Student: The target is a cyanobacterial acetyltransferase: MLDQQKRLCSPEEIEQAITELERYRERIVNDLFQSARRVDVPHKTAMANIGKNPEIMRIDAKIEALQAKQSQLR

The starting antibody Fv, numbered sequentially along each chain, is: VH: EVQLVQSGAEVKKPGSSVKVSCKASGGWFPLADISWVRQAPGQGLEWMGVIDLVEAKINYAQKFQGRVTITADESTSTAYMELSSLRSEDTAVYYCAREEYRLYEDDPDYWGQGTLVTVSS VL: NFMLTQPHSVSESPGKTVTISCTRSSGSITLIFVQWYQQRPGSAPTTVIYENSKRPSGVPDRFSGSIDSSSNSASLTISGLKTEDEADYYCQSTDRKNNLLVFGGGTKLTVL

A model of the two together, with the target as the first chain:
Amino acid sequence: MLDQQKRLCSPEEIEQAITELERYRERIVNDLFQSARRVDVPHKTAMANIGKNPEIMRIDAKIEALQAKQSQLR
Amino acid sequence: EVQLVQSGAEVKKPGSSVKVSCKASGGWFPLADISWVRQAPGQGLEWMGVIDLVEAKINYAQKFQGRVTITADESTSTAYMELSSLRSEDTAVYYCAREEYRLYEDDPDYWGQGTLVTVSS
Amino acid sequence: NFMLTQPHSVSESPGKTVTISCTRSSGSITLIFVQWYQQRPGSAPTTVIYENSKRPSGVPDRFSGSIDSSSNSASLTISGLKTEDEADYYCQSTDRKNNLLVFGGGTKLTVL
């Protein structure tokens, strides 16, 4: 059960959290590309595999939840 | 610097409940998932459950489903774990731990100091 | 879901190298991130390795982590063993499909 009055995040904190998650996401994507490049995986295949990566999917779900919260505070 | 500070040791009778608190000093980081992990004497680490403050989701280990309740109060930066219907085998040190993505290479990974709960008649 | 299996104990002399294994029961080790925690007696665990092979600030470079797809395992390697390395070591990962933390059973390292 969500208590909106007890979970106060400022719009600035939400924006900062999204920015930090995007930086983390980019680091993971870069690591995955480096690994794929070492074994000559085609670019398109590497992109598809990254989109299915469990950590990337979890990061994307958190970003989506924060964006939804941000829209509610405007 | 963020630290997780837990409530003090407790002695409980079988059949009662215990509620352990875990306060994040120095600020509440909204990306942090808070897990609860216990360790019985001479035993390994046993995960109990997690609260995800961003997605507002709670997951419990199947073993504790129905006996454990995990909550959080963002205004006081405090997470809580309540375990009911206590038995002697619930005697353990109970830890809270931040389970979070490491956003930077030097991000800290935090465990609380532990809370000893002794269940005895 | 999957389990992580560690040896119950390992021992080695100061100055030597020890390796602690962590074997994934089902599914590929290459699809998860493995963390390693050190727990000294009477203390909370602390992270020595995260994301398979990365060290937090302050952890000496004699601690290293790796994964091996052929044995489906992760390894913590400690070189130049010191007596203060005597501790319990746990591997840990997350079953993202079921959203569960998974801990290995722990390994007691004795430095003789």

All structures and binding changes here are computed predictions rather than measurements. What happens when the first candidate changes VH tyrosine 101 to histidine?

Tutor: It is predicted to bind about as well as the start, which remains the parent. In CDR-H3, the tyrosine lies against target Tyr24, Arg58 and Lys62 and hydrogen-bonds to Arg58, whereas histidine only grazes Tyr24. Contacts also rearrange around VH Pro30 and Leu31, which may offset that loss.

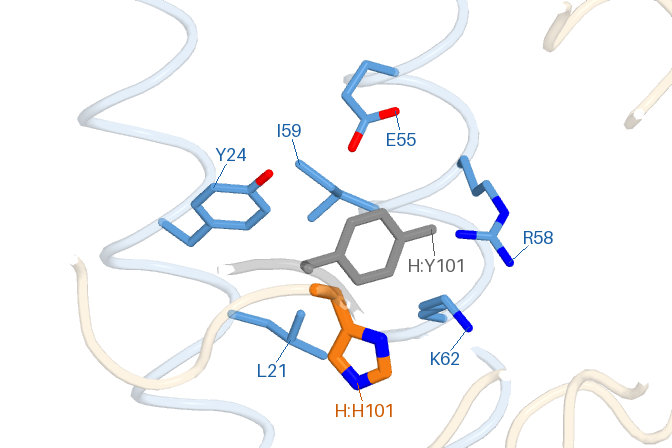
VH tyrosine 101 (gray) to histidine (orange), with target residues including Tyr24, Arg58 and Lys62 in blue. Throughout, dashed lines are the polar contacts of just the one model drawn; the discussion ignores those that don't recur across predictions.

Student: What about VL lysine 54 to histidine?

Tutor: Predicted binding is much the same, so the parent stays. This CDR-L2 lysine forms a salt bridge with target Asp31 but sits near the similarly charged Arg27. Histidine hydrogen-bonds to Asp31 and rests against it, and the pose shifts. Giving up both an attraction and a repulsion may roughly balance out.

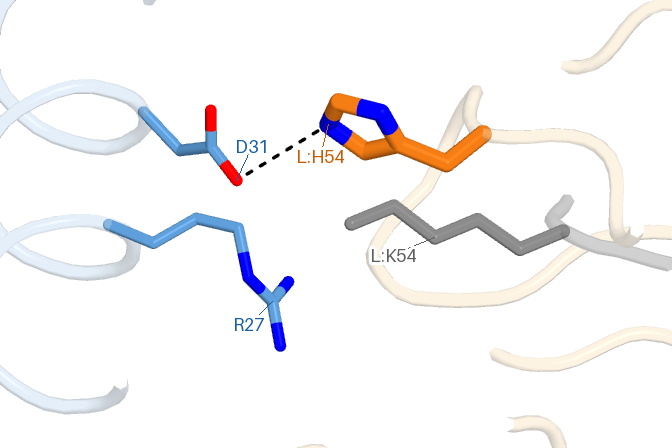
VL lysine 54 to histidine, beside target Arg27 and Asp31.

Student: And VH proline 30 to glutamate?

Tutor: This candidate is predicted to bind better and becomes the parent. The proline in CDR-H1 only brushes target Cys9 and Ala17. Glutamate forms a salt bridge with target Arg7, lies against Leu8 and hydrogen-bonds to its backbone. The pose shifts, and the backbone of VH Gly26 and Gly27 gains hydrogen bonds to the same stretch. The likely benefit is a firmer hold on the target's basic N-terminal loop.

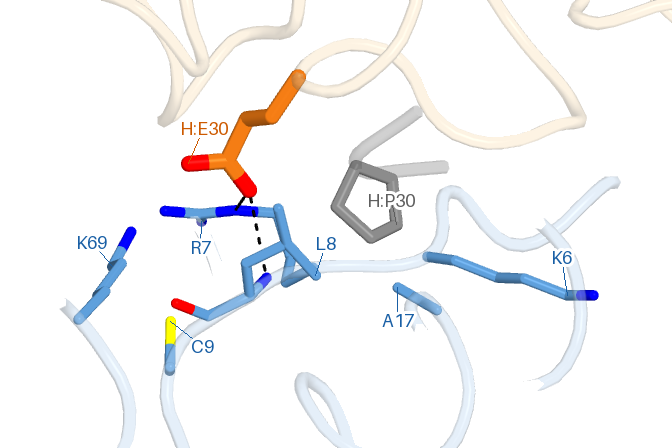
VH proline 30 to glutamate, with target Arg7, Leu8, Cys9 and Ala17.

Student: On that parent, how does VH tyrosine 101 to isoleucine fare?

Tutor: It is predicted to bind about equally well, and tyrosine stays. Isoleucine keeps the contacts with target Leu21 and Tyr24 but gives up those with Arg58 and Lys62, including a hydrogen bond to the lysine. Together with the histidine result, this suggests that the tyrosine's hydrogen bonding is dispensable.

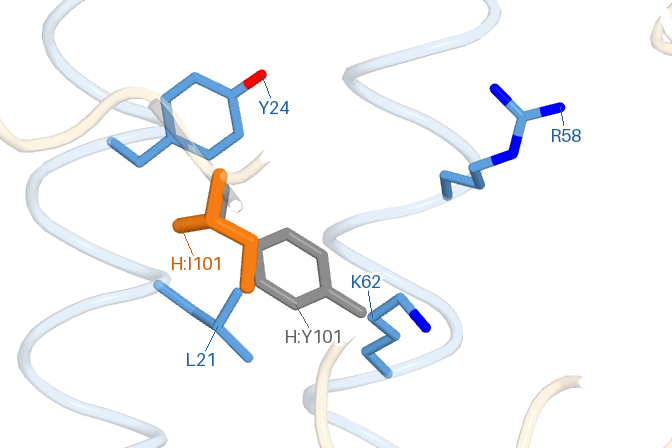
VH tyrosine 101 to isoleucine, among target Leu21, Tyr24, Arg58 and Lys62.

Student: What does VH glutamate 99 to arginine do?

Tutor: With arginine the design is predicted to bind better, and the substitution is carried forward. The CDR-H3 glutamate pairs with target Arg58 but lies close to the negative target Glu55. Arginine makes a salt bridge with that glutamate instead. Turning repulsion into attraction probably helps, especially as other VH acids are available to pair with Arg58.

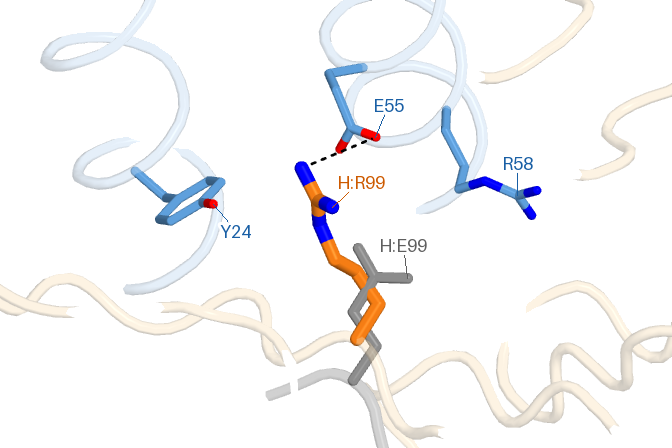
VH glutamate 99 to arginine, with target Tyr24, Glu55 and Arg58.

Student: How about VL leucine 31 to serine?

Tutor: That candidate is predicted to bind worse, so leucine stays. In CDR-L1, leucine rests against target Asn49, while the small, polar serine only skims Asn53 and Pro54. Losing the leucine's reach may be the cost, although several VH contacts change too.

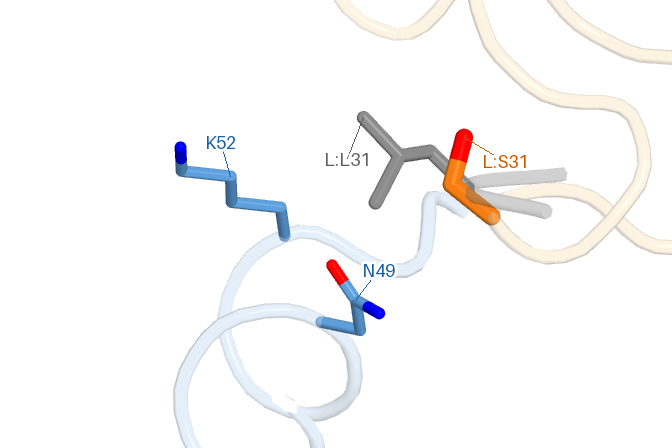
VL leucine 31 to serine, near target Asn49 and Lys52.

Student: What is the prediction for VL lysine 54 to asparagine?

Tutor: It is predicted to bind worse and is dropped. The salt bridge to target Asp31 becomes a hydrogen bond. Histidine makes that trade without a penalty, so lost charge cannot be the whole explanation. Its ring also lies against Asp31, which may supply what asparagine lacks, though those candidates have different parents.

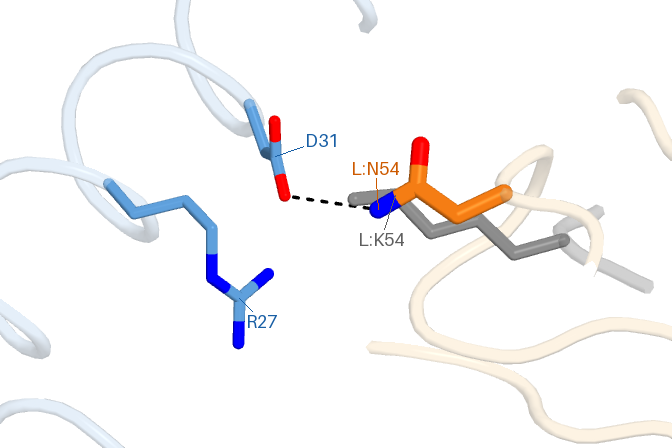
VL lysine 54 to asparagine, with target Arg27 and Asp31.

Student: And VL arginine 96 to threonine?

Tutor: The threonine version is predicted to bind better and takes over as parent. The CDR-L3 arginine touches target Lys52, Pro54 and Met57. Threonine keeps the nonpolar partners, Pro54 and Met57, and leaves the lysine. A short, neutral side chain plausibly suits this patch because it avoids placing positive charges together. Elsewhere, VH Glu30 settles against target Arg7 and loses its hydrogen bond to Leu8.

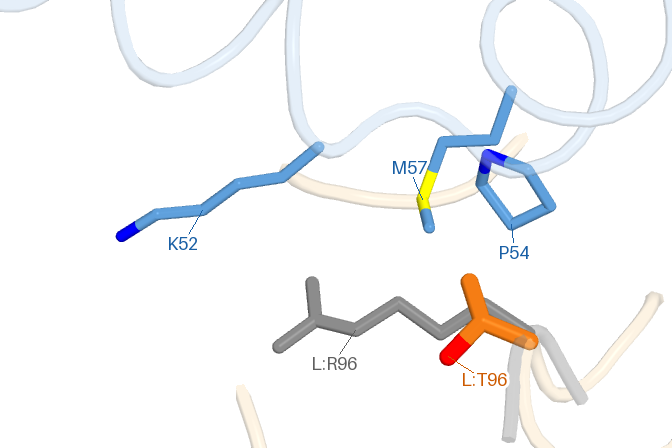
VL arginine 96 to threonine, beside target Lys52, Pro54 and Met57.

Student: What follows from VH glycine 27 to tyrosine?

Tutor: The candidate is predicted to bind far worse, and glycine is kept. This CDR-H1 glycine scarcely meets target Gln4. Tyrosine gains a backbone hydrogen bond to target Gln5, but VH Trp28 loses its bond to the backbone of target Lys6, and VH Glu30 no longer lies against target Arg7. Glycine allows backbone shapes that other residues resist, so the loop may need it to position those neighbors.

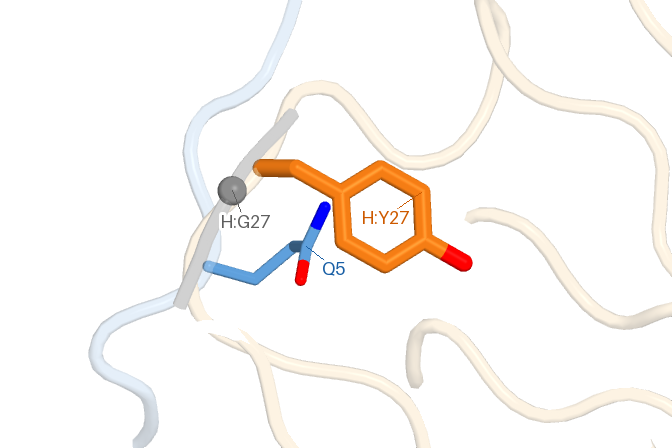
VH glycine 27 to tyrosine, next to target Gln5.

Student: How does VL isoleucine 32 to tryptophan compare?

Tutor: It is predicted to bind worse than the parent and is set aside. Either CDR-L1 residue touches target Pro54, so the large ring finds no new partner. Meanwhile, VL Phe33 loses contact with target Asn53, and VL Thr96 with target Met57. The extra bulk seems to disturb the surrounding fit.

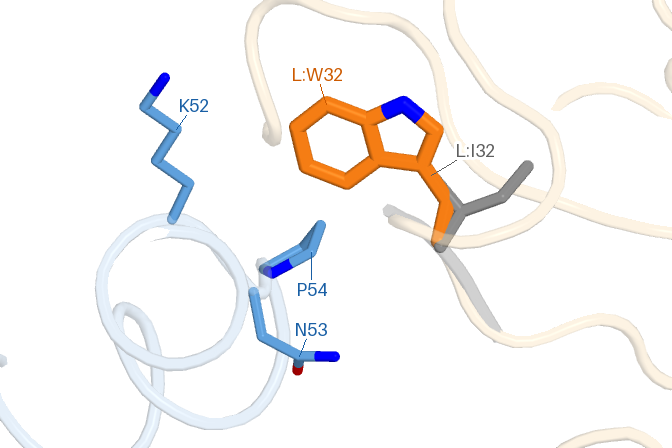
VL isoleucine 32 to tryptophan, with target Lys52, Asn53 and Pro54.

Student: What about VL asparagine 99 to threonine?

Tutor: Predicted binding is essentially unchanged, as is the parent. Both small polar residues sit against target Arg58 from CDR-L3, and the other contacts hold.

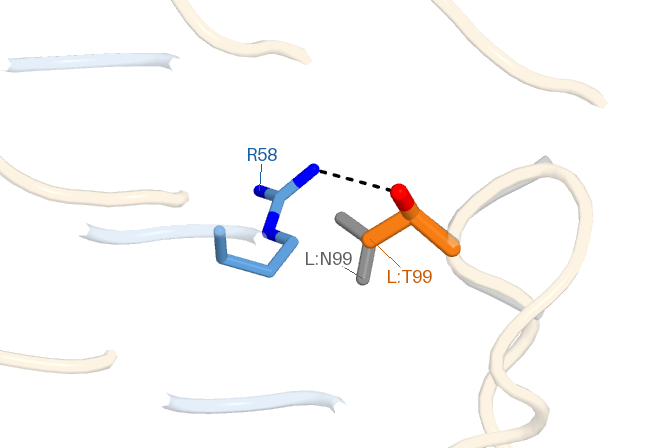
VL asparagine 99 to threonine, beside target Arg58.

Student: And VH leucine 31 to methionine?

Tutor: This one is predicted to bind about the same, so leucine remains. The CDR-H1 leucine touches target Ala17 and makes a backbone hydrogen bond to Lys62. Flexible methionine keeps Ala17 and reaches target Leu21 and Leu66, but lacks that bond. The broader nonpolar contact brings no clear net gain.

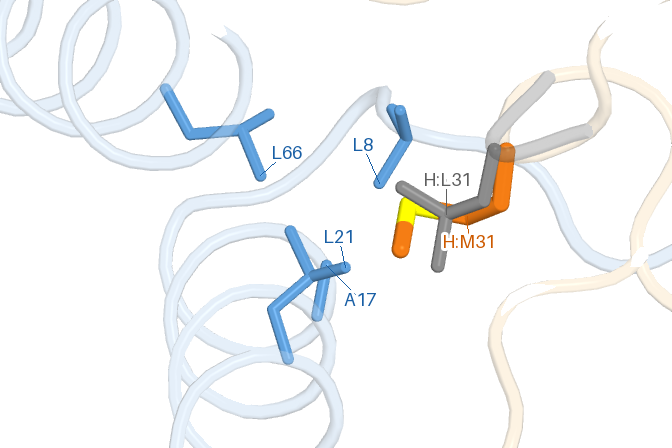
VH leucine 31 to methionine, among target Leu8, Ala17, Leu21 and Leu66.

Student: At the same position, what does VH leucine 31 to tryptophan give?

Tutor: A candidate predicted to bind far worse, which is not kept. Tryptophan retains the leucine's contacts and adds target Glu20 and Leu21. However, VH Trp28 loses its hydrogen bond to target Lys6, and VH Glu30 stops resting on target Arg7 and Leu8. A rigid, bulky ring may push CDR-H1 off the target's loop, where methionine can bend to fit.

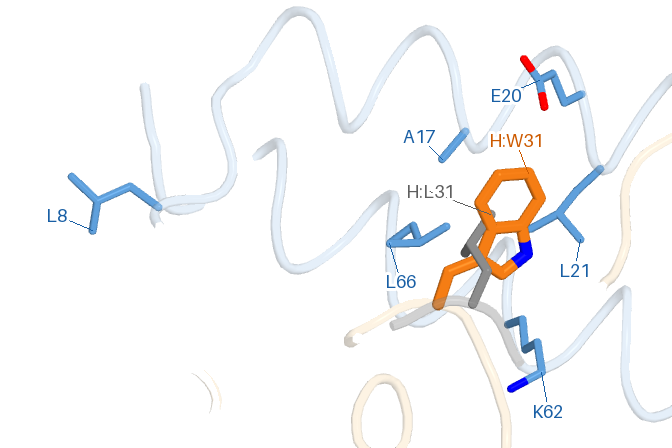
VH leucine 31 to tryptophan, with target Leu8, Ala17, Glu20, Leu21 and Lys62.

Student: How does VH aspartate 52 to glutamate do?

Tutor: It is predicted to bind on a par with the parent, which stays. The CDR-H2 aspartate forms salt bridges with target Arg58 and Lys62, while the longer glutamate has no lasting target contact. New backbone hydrogen bonds from VH Gly27 to target Gln5 and Lys6 might compensate, but the contacts do not clearly explain this tolerance.

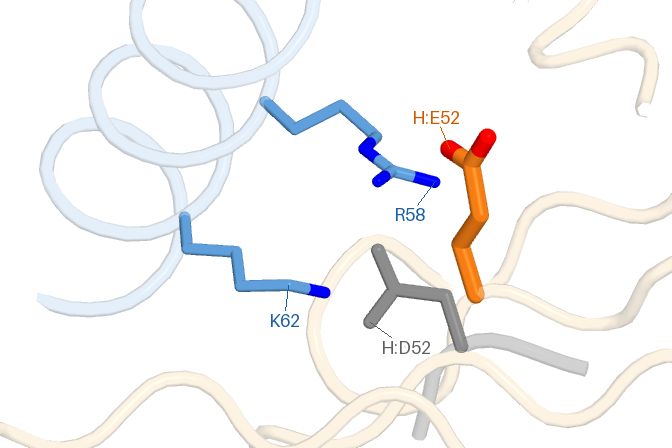
VH aspartate 52 to glutamate, near target Arg58 and Lys62.

Student: And VL asparagine 99 to tyrosine?

Tutor: No real change in binding is predicted, and asparagine is retained. Tyrosine lies against target Arg58 just as asparagine and threonine do, suggesting that there is room for a ring but little for it to gain.

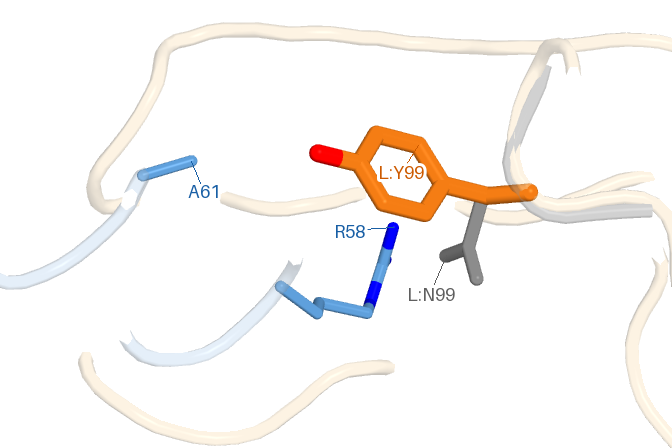
VL asparagine 99 to tyrosine, with target Arg58 and Ala61.

Student: Which design ranks best overall?

Tutor: The one combining VH proline 30 to glutamate, VH glutamate 99 to arginine and VL arginine 96 to threonine. It is predicted to bind far better than the start, and its interface is modelled with confidence. Its sequence is: VH: EVQLVQSGAEVKKPGSSVKVSCKASGGWFELADISWVRQAPGQGLEWMGVIDLVEAKINYAQKFQGRVTITADESTSTAYMELSSLRSEDTAVYYCARREYRLYEDDPDYWGQGTLVTVSS VL: NFMLTQPHSVSESPGKTVTISCTRSSGSITLIFVQWYQQRPGSAPTTVIYENSKRPSGVPDRFSGSIDSSSNSASLTISGLKTEDEADYYCQSTDTKNNLLVFGGGTKLTVL

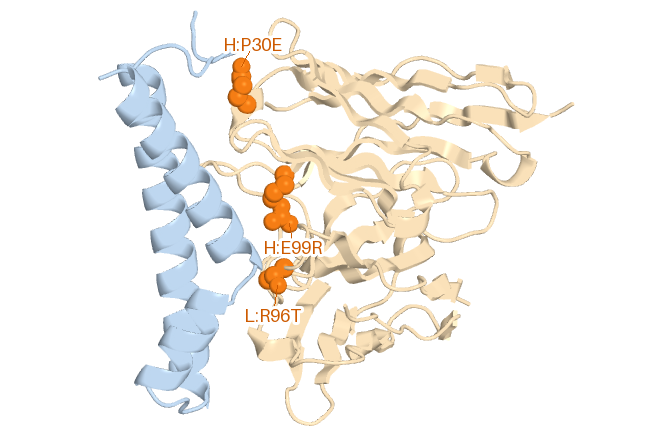
The whole final complex, with the target pale blue, the binder pale orange and the side chains that differ from the start as orange spheres.

Student: So what does this target want from a binder?

Tutor: The predictions favor charges matched to each patch: an acid at VH 30 for target Arg7, arginine at VH 99 for target Glu55, and a small neutral residue at VL 96 against target Pro54 and Met57. VH Asp33, Asp52 and Glu55 face the target's basic Arg58 and Lys62 patch, although the salt bridges of VH Asp52 appear expendable.

Around those charges, they favor a close fit. VH Trp28 spans the target's N-terminal loop and the adjoining helix, apparently helped by glycine at VH 27 and leucine or methionine at VH 31. VL Leu31, Ile32 and Phe33 cover the region from target Asn49 to Glu55, and lysine or histidine at VL 54 suits target Asp31. VH 101 and VL 99 tolerate the alternatives tried.

The predictions disfavor serine at VL 31, asparagine at VL 54 and tryptophan at VL 32. Above all, they disfavor large aromatic residues at VH 27 and 31, where new contacts come with a poorer modelled hold on the target's N-terminal loop.